An arginine on an exposed strand marks this site on a YgiT-type zinc finger protein from Paenibacillus. Its backbone can pair with another protein's strand, while its long, charged side chain stays free for other contacts. The binder is a 92-residue minibinder. Every structure and every effect on binding described here comes from a computer prediction of the interface, and none is measured.

The target sequence, which may be one domain of the full protein, is: MSYSVATIGKDSEGLMRKSRAKCECGSSAELQYKAKLGRFGIHKVTVFNVPVYSCNGCGNSFMNGSDAKKFAKRIEDAVKSNLIEINFD

The starting binder sequence is: QLEEFFFRFPYRARGKRRYVVVGNWKNPDGTFTLFFERDDEFYVLRPDARDPEHVRLFRELYEAVRRARRSGEGSPEEVLEVLERLEEAAQQ

Backbone model:
């Protein structure tokens, strides 16, 4: 399998993620890949390598809509499979 | 008939500006999964279609989101209130 940066940077619909996004505070937020915790009822799942935009201006983080939807789906599926740690992809 | 949606809005809590993300998607069996992020925590809920209170609250949430998106003057407080009621109902 050939490895490329373009493949790593694709969202759940196969579109390239922008390296930056505008934060609601007005500053630029930079795309980073982080571990993130999600909850489903009493169950907690740690998801690794989650694409998150981190704002250097206000410190807030956010995901684009398609990634947030995928994140929710990954958490629900992990709980159904009795997993507590998964990768985003 | 309910539609998939994704909505992000600011709100104030404890004197700080915070953000809520709320969305849902339709499952293959025709049910919906609700997710939201509040105070840096991400929650996934699946309202029980057999529980009339869950169904009613989910529909109220959908309509509150629709009103907030349509008016340009919508109030995120209405959406937050319904989310809290639904979260409480979906927990034990």
């Amino acid at each position: 399998m050939s490895y490329s940066v373009a493949t790593i940077g694709k969202d759940s619909e196969g579109l390239m993620r922008k390296s930056r996004a505008k934060c609601e505070c007005g500053s630029s937020a930079e795309l980073q890949y982080k571990a993130k915790l999600g909850r489903f009822g009493i169950h907690k799942v740690t998801v690794f390598n989650v694409p998150v935009y981190s704002c250097n201006g206000c410190g807030n983080s956010f995901m684009n809509g398609s990634d947030a939807k995928k994140f929710a789906k990954r958490i629900e599926d992990a709980v159904k499979s009795n997993l507590i740690e998964i990768n985003f992809d | 008939q309910l539609e998939e949606f994704f909505f992000r809005f600011p709100y104030r809590a404890r004197g700080k500006r915070r953000y809520v993300v709320v969305g849902n998607w339709k499952n293959p069996d025709g049910t919906f999964t609700l997710f939201f992020e509040r105070d840096d925590e991400f929650y996934v809920l699946r309202p029980d279609a057999r529980d009339p209170e869950h169904v009613r609250l989910f529909r109220e949430l959908y309509e509150a989101v629709r009103r907030a998106r349509r008016s340009g003057e919508g109030s995120p407080e209405e959406v937050l209130e319904v989310l809290e009621r639904l979260e409480e109902a979906a927990q034990q």

The arginine is the target's Arg39, and the binder's fourth strand runs alongside it, with Phe42 and Val44 forming backbone hydrogen bonds to it. Next to this strand, a target helix presents Gly65, Ala68 and Ala72, whose small size leaves room for the binder's side chains, with the charged Lys69, Lys73 and Glu76 nearby. The binder's first two strands also reach a patch around the target's Glu24, Asn60 and Phe62. Each trial alters the binder and is compared with the reference, the best design so far, which is initially the starting design.

Trial 1 combines F35V and F42K. The binder's Phe35, in the third strand, rests on the target's Ala68, Lys69 and Ala72. Its Phe42 lies against the target's Ala68, Phe71 and Ala72 while pairing with Arg39. The combination is predicted to be strongly deleterious, and the variant has no reliable placement on the target. Valine probably leaves a gap over the helix, while lysine brings a charge to a nonpolar surface, although their separate effects are unknown.

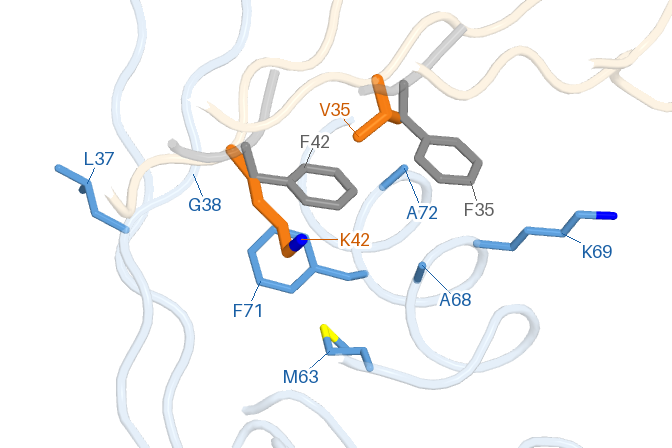
F35V and F42K near the target's Ala68, Lys69, Phe71 and Ala72, with old side chains in gray, new ones in orange and target residues in blue. These views use one predicted model apiece and draw its polar contacts as dashes; only those that persist from model to model count as bonds in the text.

Trial 2 makes E4V and L45P. The binder's Glu4 forms a salt bridge from a loop to the target's Lys69, and Leu45, in the fourth strand, only grazes the target's Phe40. Together the substitutions are predicted to be damaging. Neither new residue holds a steady contact. The binder's Val44 gains a backbone hydrogen bond to the target's Gly41 but leaves Ile75. A salt bridge appears between the binder's Glu87 and the target's Arg39, while the one from the binder's Arg46 to the target's Glu76 disappears. Proline may distort the pairing strand, but the lost charge at position 4 could also contribute.

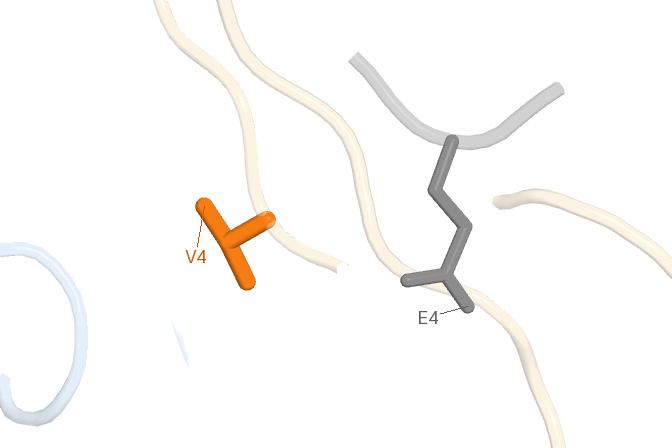
E4V, with the old binder laid onto the new pose and no target residue close enough to draw.

Trial 3 tests Y19F in the binder's second strand, where Tyr19 lies against the target's Glu24 and Asn60. The change is predicted to be neutral. Phenylalanine keeps both neighbours, suggesting that the tyrosine hydroxyl adds little in this design.

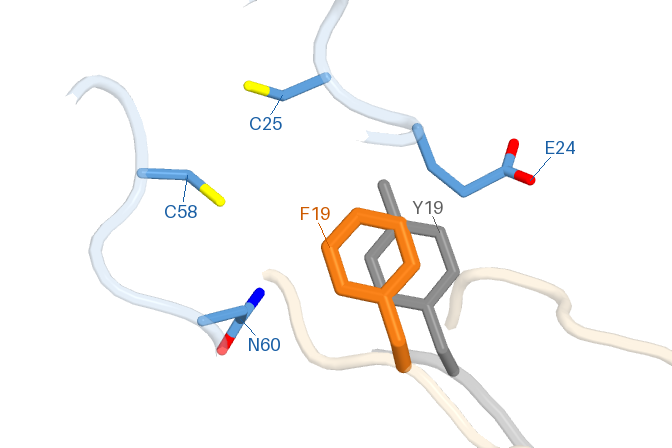
Y19F beside the target's Glu24, Cys25, Cys58 and Asn60.

Trial 4 pairs F6M with L45M. The binder's Phe6, in the first strand, covers the target's Gly65 and Ala68, while Leu45 has only its light contact with the target's Phe40. This pair is predicted to be tolerated, and the reference stays. Met6 reaches the target's Gly65 but not Ala68, Met45 has no lasting contact, and the binder's Arg8 loses its salt bridge to the target's Glu24. A flexible nonpolar side chain seems adequate at both positions.

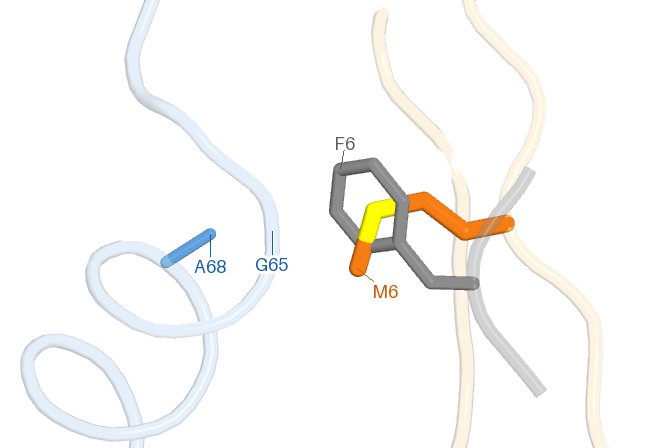
F6M beside the target's Gly65 and Ala68.

Trial 5 introduces R8E and W25Q. Besides its salt bridge, the binder's Arg8 leans on the target's Glu24 and Phe62. The binder's Trp25 spreads over the target's Lys69, Ala72 and Lys73. The predicted effect is neutral. Glu8 now sits near the like charge of the target's Glu24, Gln25 merely brushes the two lysines, and the binder's Tyr19 picks up the target's Cys23. The contacts do not explain why so much change costs so little, but neither old side chain appears indispensable here.

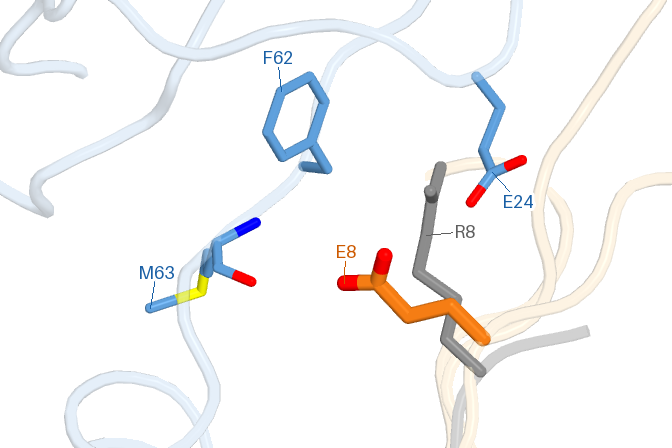
R8E near the target's Glu24, Phe62 and Met63.

Trial 6 brings together F35K and R46W. Phe35 is the binder's ring over the target's Ala68, Lys69 and Ala72. Arg46, in the loop after the binder's fourth strand, rests on the target's Phe40 and forms a salt bridge with Glu76, despite the nearby positive charge of Lys80. These substitutions are predicted to be severely damaging, and no dependable complex emerges. Lysine would put a charge over the target's alanines and beside Lys69, while tryptophan cannot replace the salt bridge. Either could account for the result.

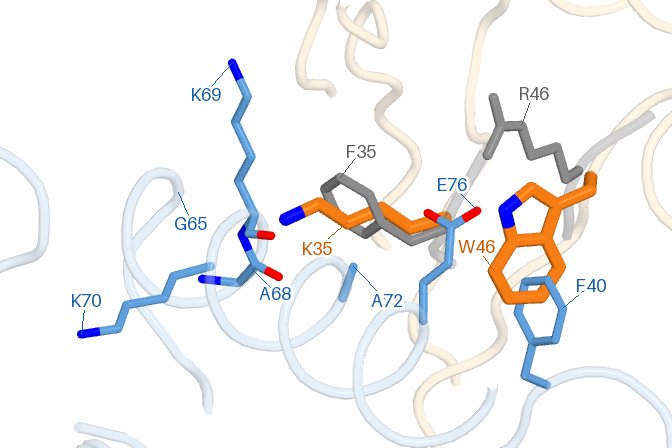
R46W and F35K, with the variant laid onto the earlier design's pose, near the target's Phe40, Ala68, Lys69, Ala72 and Glu76.

Trial 7 makes R8I alone, replacing the binder arginine that touches the target's Phe62 and bridges to Glu24. It is predicted to be tolerated, with no real gain or loss. Isoleucine lies against both target residues, and the binder's Tyr19 gains contact with the target's Cys58. As in trial 5, the positive charge at position 8 seems dispensable.

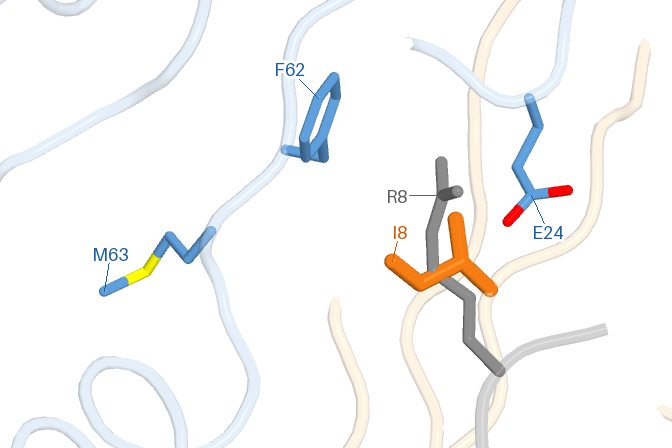
R8I near the target's Glu24, Phe62 and Met63.

In trial 8, F6L replaces the binder's ring over the target's Gly65 and Ala68. This substitution is predicted to be neutral. Like methionine, leucine retains only the contact with Gly65, so an aromatic ring reaching Ala68 from this position appears optional.

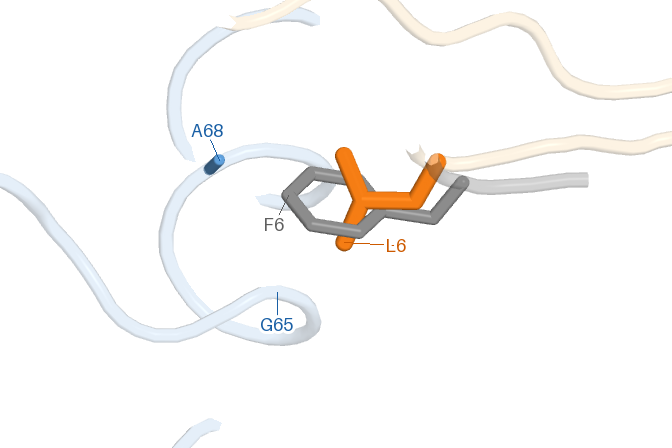
F6L beside the target's Gly65 and Ala68.

Trial 9 reverses a charge with E37R. The binder's Glu37, in the third strand, forms a salt bridge with the target's Lys36. The reversal is predicted to be deleterious. Arg37 instead forms hydrogen bonds with the target's Asn60 and the backbone of Ser61. Elsewhere, the binder's Arg8 loses its salt bridge to the target's Glu24, and the binder's Arg46 comes away from the target's Phe40. The new hydrogen bonds apparently do not compensate for giving up a charge that complements Lys36.

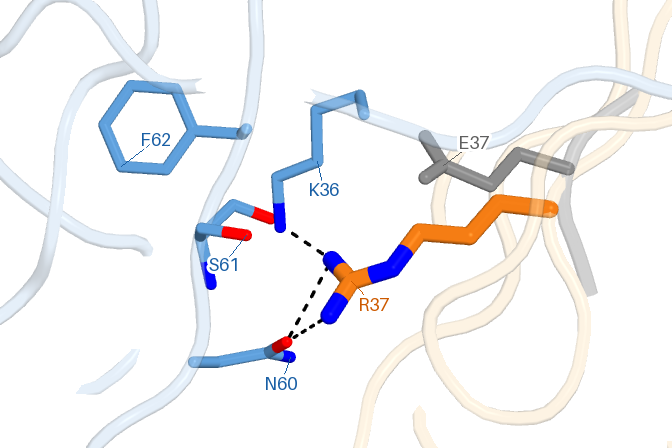
E37R among the target's Lys36, Asn60, Ser61 and Phe62.

Trial 10 combines F35E and V44A. The binder's Phe35 covers the target helix around Ala68 and Ala72, and Val44 nestles among the target's Phe40, Ala72 and Ile75 while its backbone pairs with Arg39. The outcome is predicted to be strongly deleterious, with no convincing position for the binder. Alanine could still make backbone hydrogen bonds but would fill less space, and glutamate is poorly suited to covering alanines. Lost nonpolar packing is the likely cause, though it cannot be assigned to one substitution.

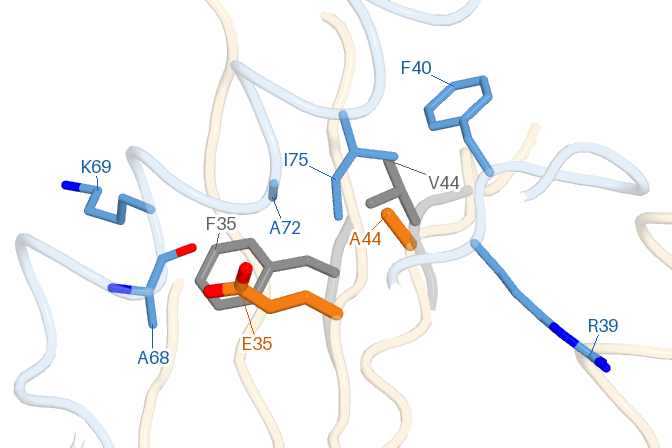
V44A and F35E near the target's Phe40, Ala68, Lys69, Ala72 and Ile75.

Trial 11 tests R46Y alone, at the binder arginine that lies on the target's Phe40 and pairs with Glu76. It is predicted to be severely damaging, and the complex can no longer be modelled with confidence. Tyrosine might seem a good partner for Phe40, but it lacks a positive charge and its rigid ring may fit poorly. The same problems could apply to the tryptophan in trial 6.

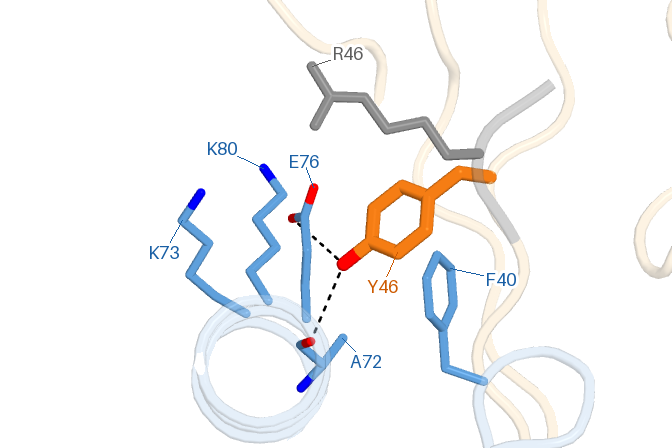
R46Y near the target's Phe40, Glu76 and Lys80.

Trial 12 makes R46K, at the same binder position between the target's Phe40 and Glu76. This change is predicted to be neutral. Lysine preserves the packing and the salt bridge, and is still close to the target's Lys80. The binder's Arg8 trades its bridge with the target's Glu24 for a hydrogen bond to the Met63 backbone, and the binder's Pro10 settles against the target's Glu24. Taken together, the variants suggest that position 46 needs a long, flexible, positive side chain.

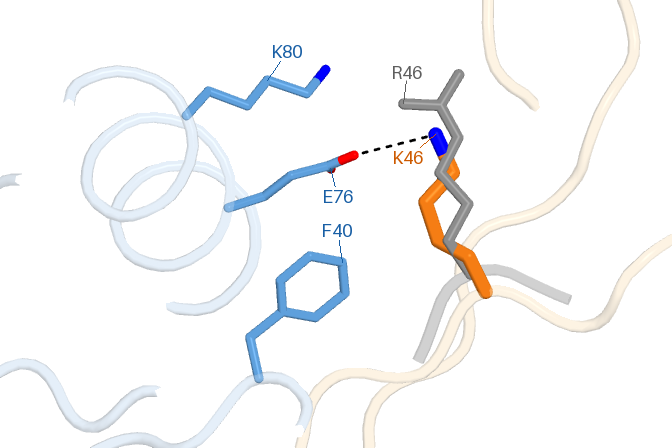
R46K near the target's Phe40, Glu76 and Lys80.

Trial 13 introduces R17P in the binder's second strand, where Arg17 has no persistent contact with the target. The substitution is predicted to be beneficial, and this variant becomes the reference. Pro17 touches the target's Cys58, and its backbone forms a hydrogen bond with Asn60. The binder's Tyr19 gains the target's Cys23, the binder's Arg8 switches from its salt bridge with the target's Glu24 to the Met63 backbone, and the binder's Phe42 loses contact with the target's Ala68. Proline restricts backbone motion, so it may hold this stretch in a shape that suits the target.

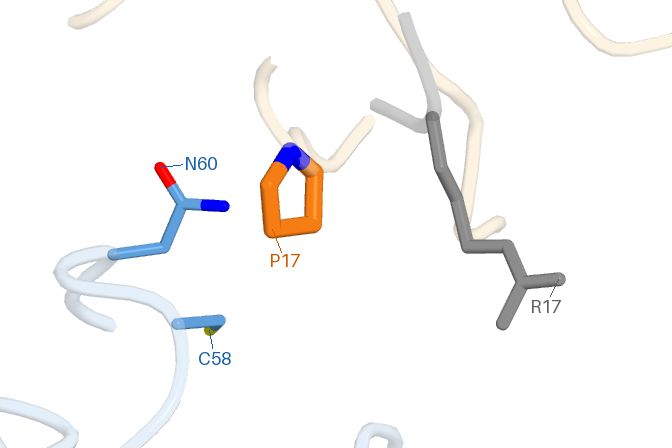
R17P beside the target's Cys58 and Asn60.

Trial 14 adds W25Y to the design carrying Pro17. The binder's Trp25 lies across the target's Lys69, Ala72 and Lys73. The exchange is predicted to be advantageous, and it is carried forward. Tyrosine keeps that packing and adds a hydrogen bond to the target's Glu76, as does the binder's Thr33. Since glutamine was tolerated in trial 5, the gain probably reflects the added polar contacts more than a strict need for a ring.

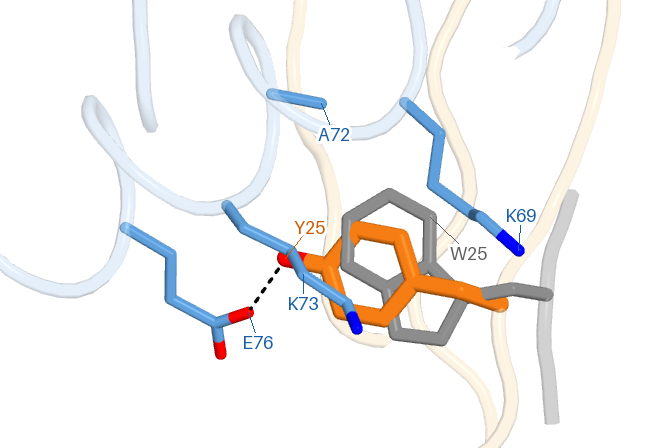
W25Y against the target's Lys69, Ala72, Lys73 and Glu76.

Trial 15 makes V20L in the binder's second strand and A90V in its second helix. Neither Val20 nor Ala90 is in steady contact with the target. The pair is predicted to be beneficial, and both join Pro17 and Tyr25 in the reference. The new residues also lack steady contacts, so the interface offers no explanation. Larger nonpolar side chains might improve the binder's own packing, but neither substitution can be credited alone.

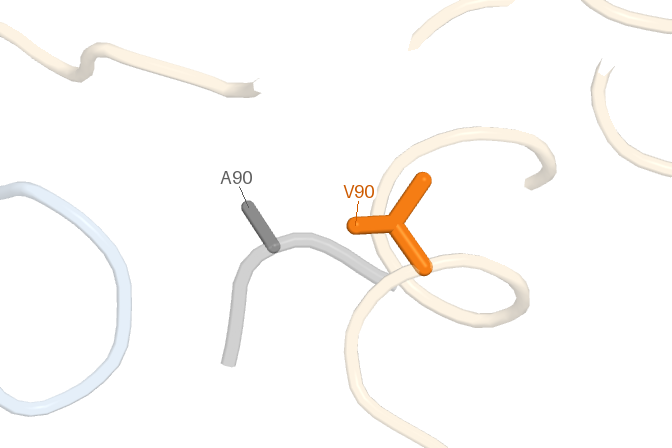
A90V, with the old binder laid onto the new pose and no target residue close enough to draw.

Trial 16 combines R8A and L45G. In the current reference, the binder's Arg8 rests on the target's Phe62 and hydrogen-bonds to the Met63 backbone, while Leu45 skims the target's Phe40. The combination is predicted to be strongly damaging. Ala8 has no steady contact, Gly45 remains at the fringe of the target's Phe40, and the binder's Arg46 no longer lies against that ring. Position 8 accepted other residues in the starting design, which casts suspicion on glycine loosening the fourth strand. That would fit the results with proline and methionine at position 45, but the lost Arg8 contacts may matter too.

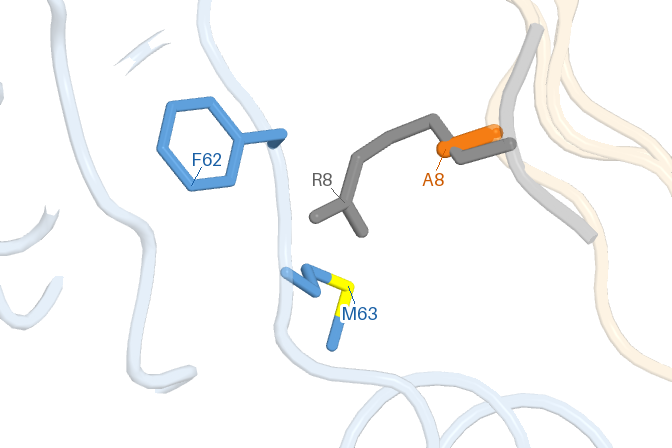
R8A near the target's Phe62 and Met63.

Trial 17 tests Y43T, where the binder's Tyr43 lies along the target's Arg39. The effect is predicted to be neutral, and the reference is retained. Threonine makes only glancing contact with the arginine. It is well suited to strands, so it may preserve the neighbouring backbone pairing, which seems to matter more than the ring.

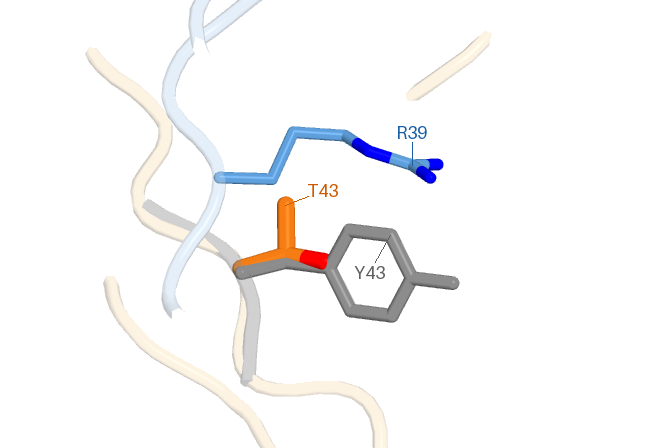
Y43T beside the target's Arg39.

Trial 18 pairs Y19L with R50N. The binder's Tyr19 now touches the target's Cys23, Glu24, Asn60 and Phe62 and hydrogen-bonds to the Glu24 backbone. Arg50, in a binder loop, has no regular partner on the target. The pair is predicted to be tolerated, without improving on the reference. Leucine gives up Cys23 and the hydrogen bond but keeps the remaining packing, which may be enough, and Asn50 makes no steady contact.

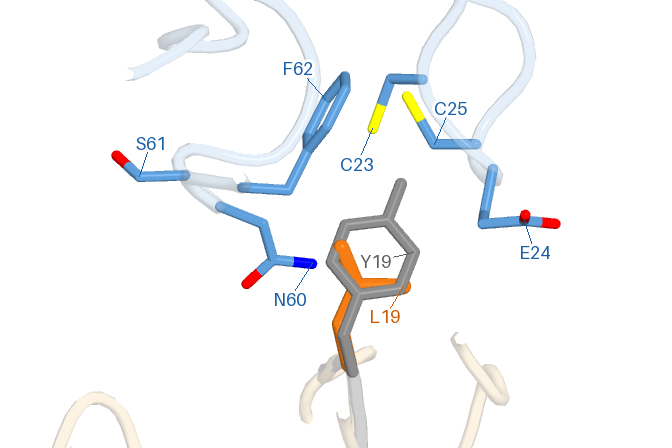
Y19L among the target's Cys23, Glu24, Asn60 and Phe62.

Trial 19 makes Y19L alone, replacing the same binder tyrosine between the target's Cys23, Glu24, Asn60 and Phe62. It is predicted to be neutral. Leucine again sits against Glu24, Asn60 and Phe62. This suggests that R50N has little effect and, with Y19F, that nonpolar bulk is sufficient at position 19.

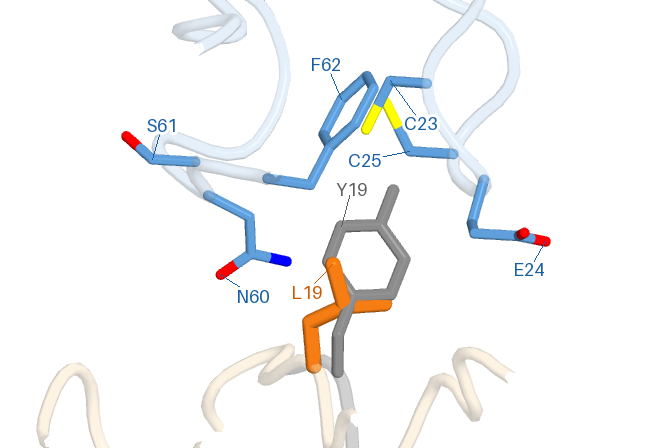
Y19L on its own, near the target's Cys23, Glu24, Asn60 and Phe62.

The best design overall is the one from trial 15, carrying R17P, V20L, W25Y and A90V. It is predicted to be far better than the starting design, and its interface is modelled with confidence.

Its sequence is: QLEEFFFRFPYRARGKPRYLVVGNYKNPDGTFTLFFERDDEFYVLRPDARDPEHVRLFRELYEAVRRARRSGEGSPEEVLEVLERLEEAVQQ

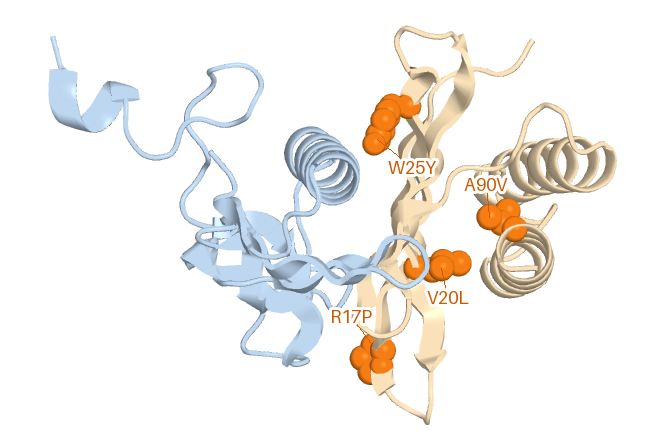
The whole final complex, with the target in pale blue, the binder in pale orange and the side chains that differ from the start as orange spheres.

For this target, the predictions favor a binder strand that pairs with the backbone of Arg39, backed by nonpolar side chains covering the neighbouring helix. The binder's Phe35, Phe42 and Val44 provide that cover around the target's Ala72. Shrinking or charging them is best avoided, although they were only changed alongside other positions. Proline or glycine at binder position 45 carries a similar warning, with the same uncertainty.

Around this core, the predictions favor arginine or lysine over an aromatic ring at binder position 46, facing the target's Phe40 and Glu76, and glutamate over arginine at position 37, facing the target's Lys36. They also favor proline at binder position 17, near the target's Asn60, and tyrosine at position 25, where it can both cover the helix and reach the target's Glu76. Leu20 and Val90 in the binder are favored as a pair, for reasons the contacts do not reveal. There is more freedom elsewhere in the binder: positions 6 and 19 accept several sizeable nonpolar residues, position 43 accepts threonine, and position 8 can do without its charge, at least in the starting design.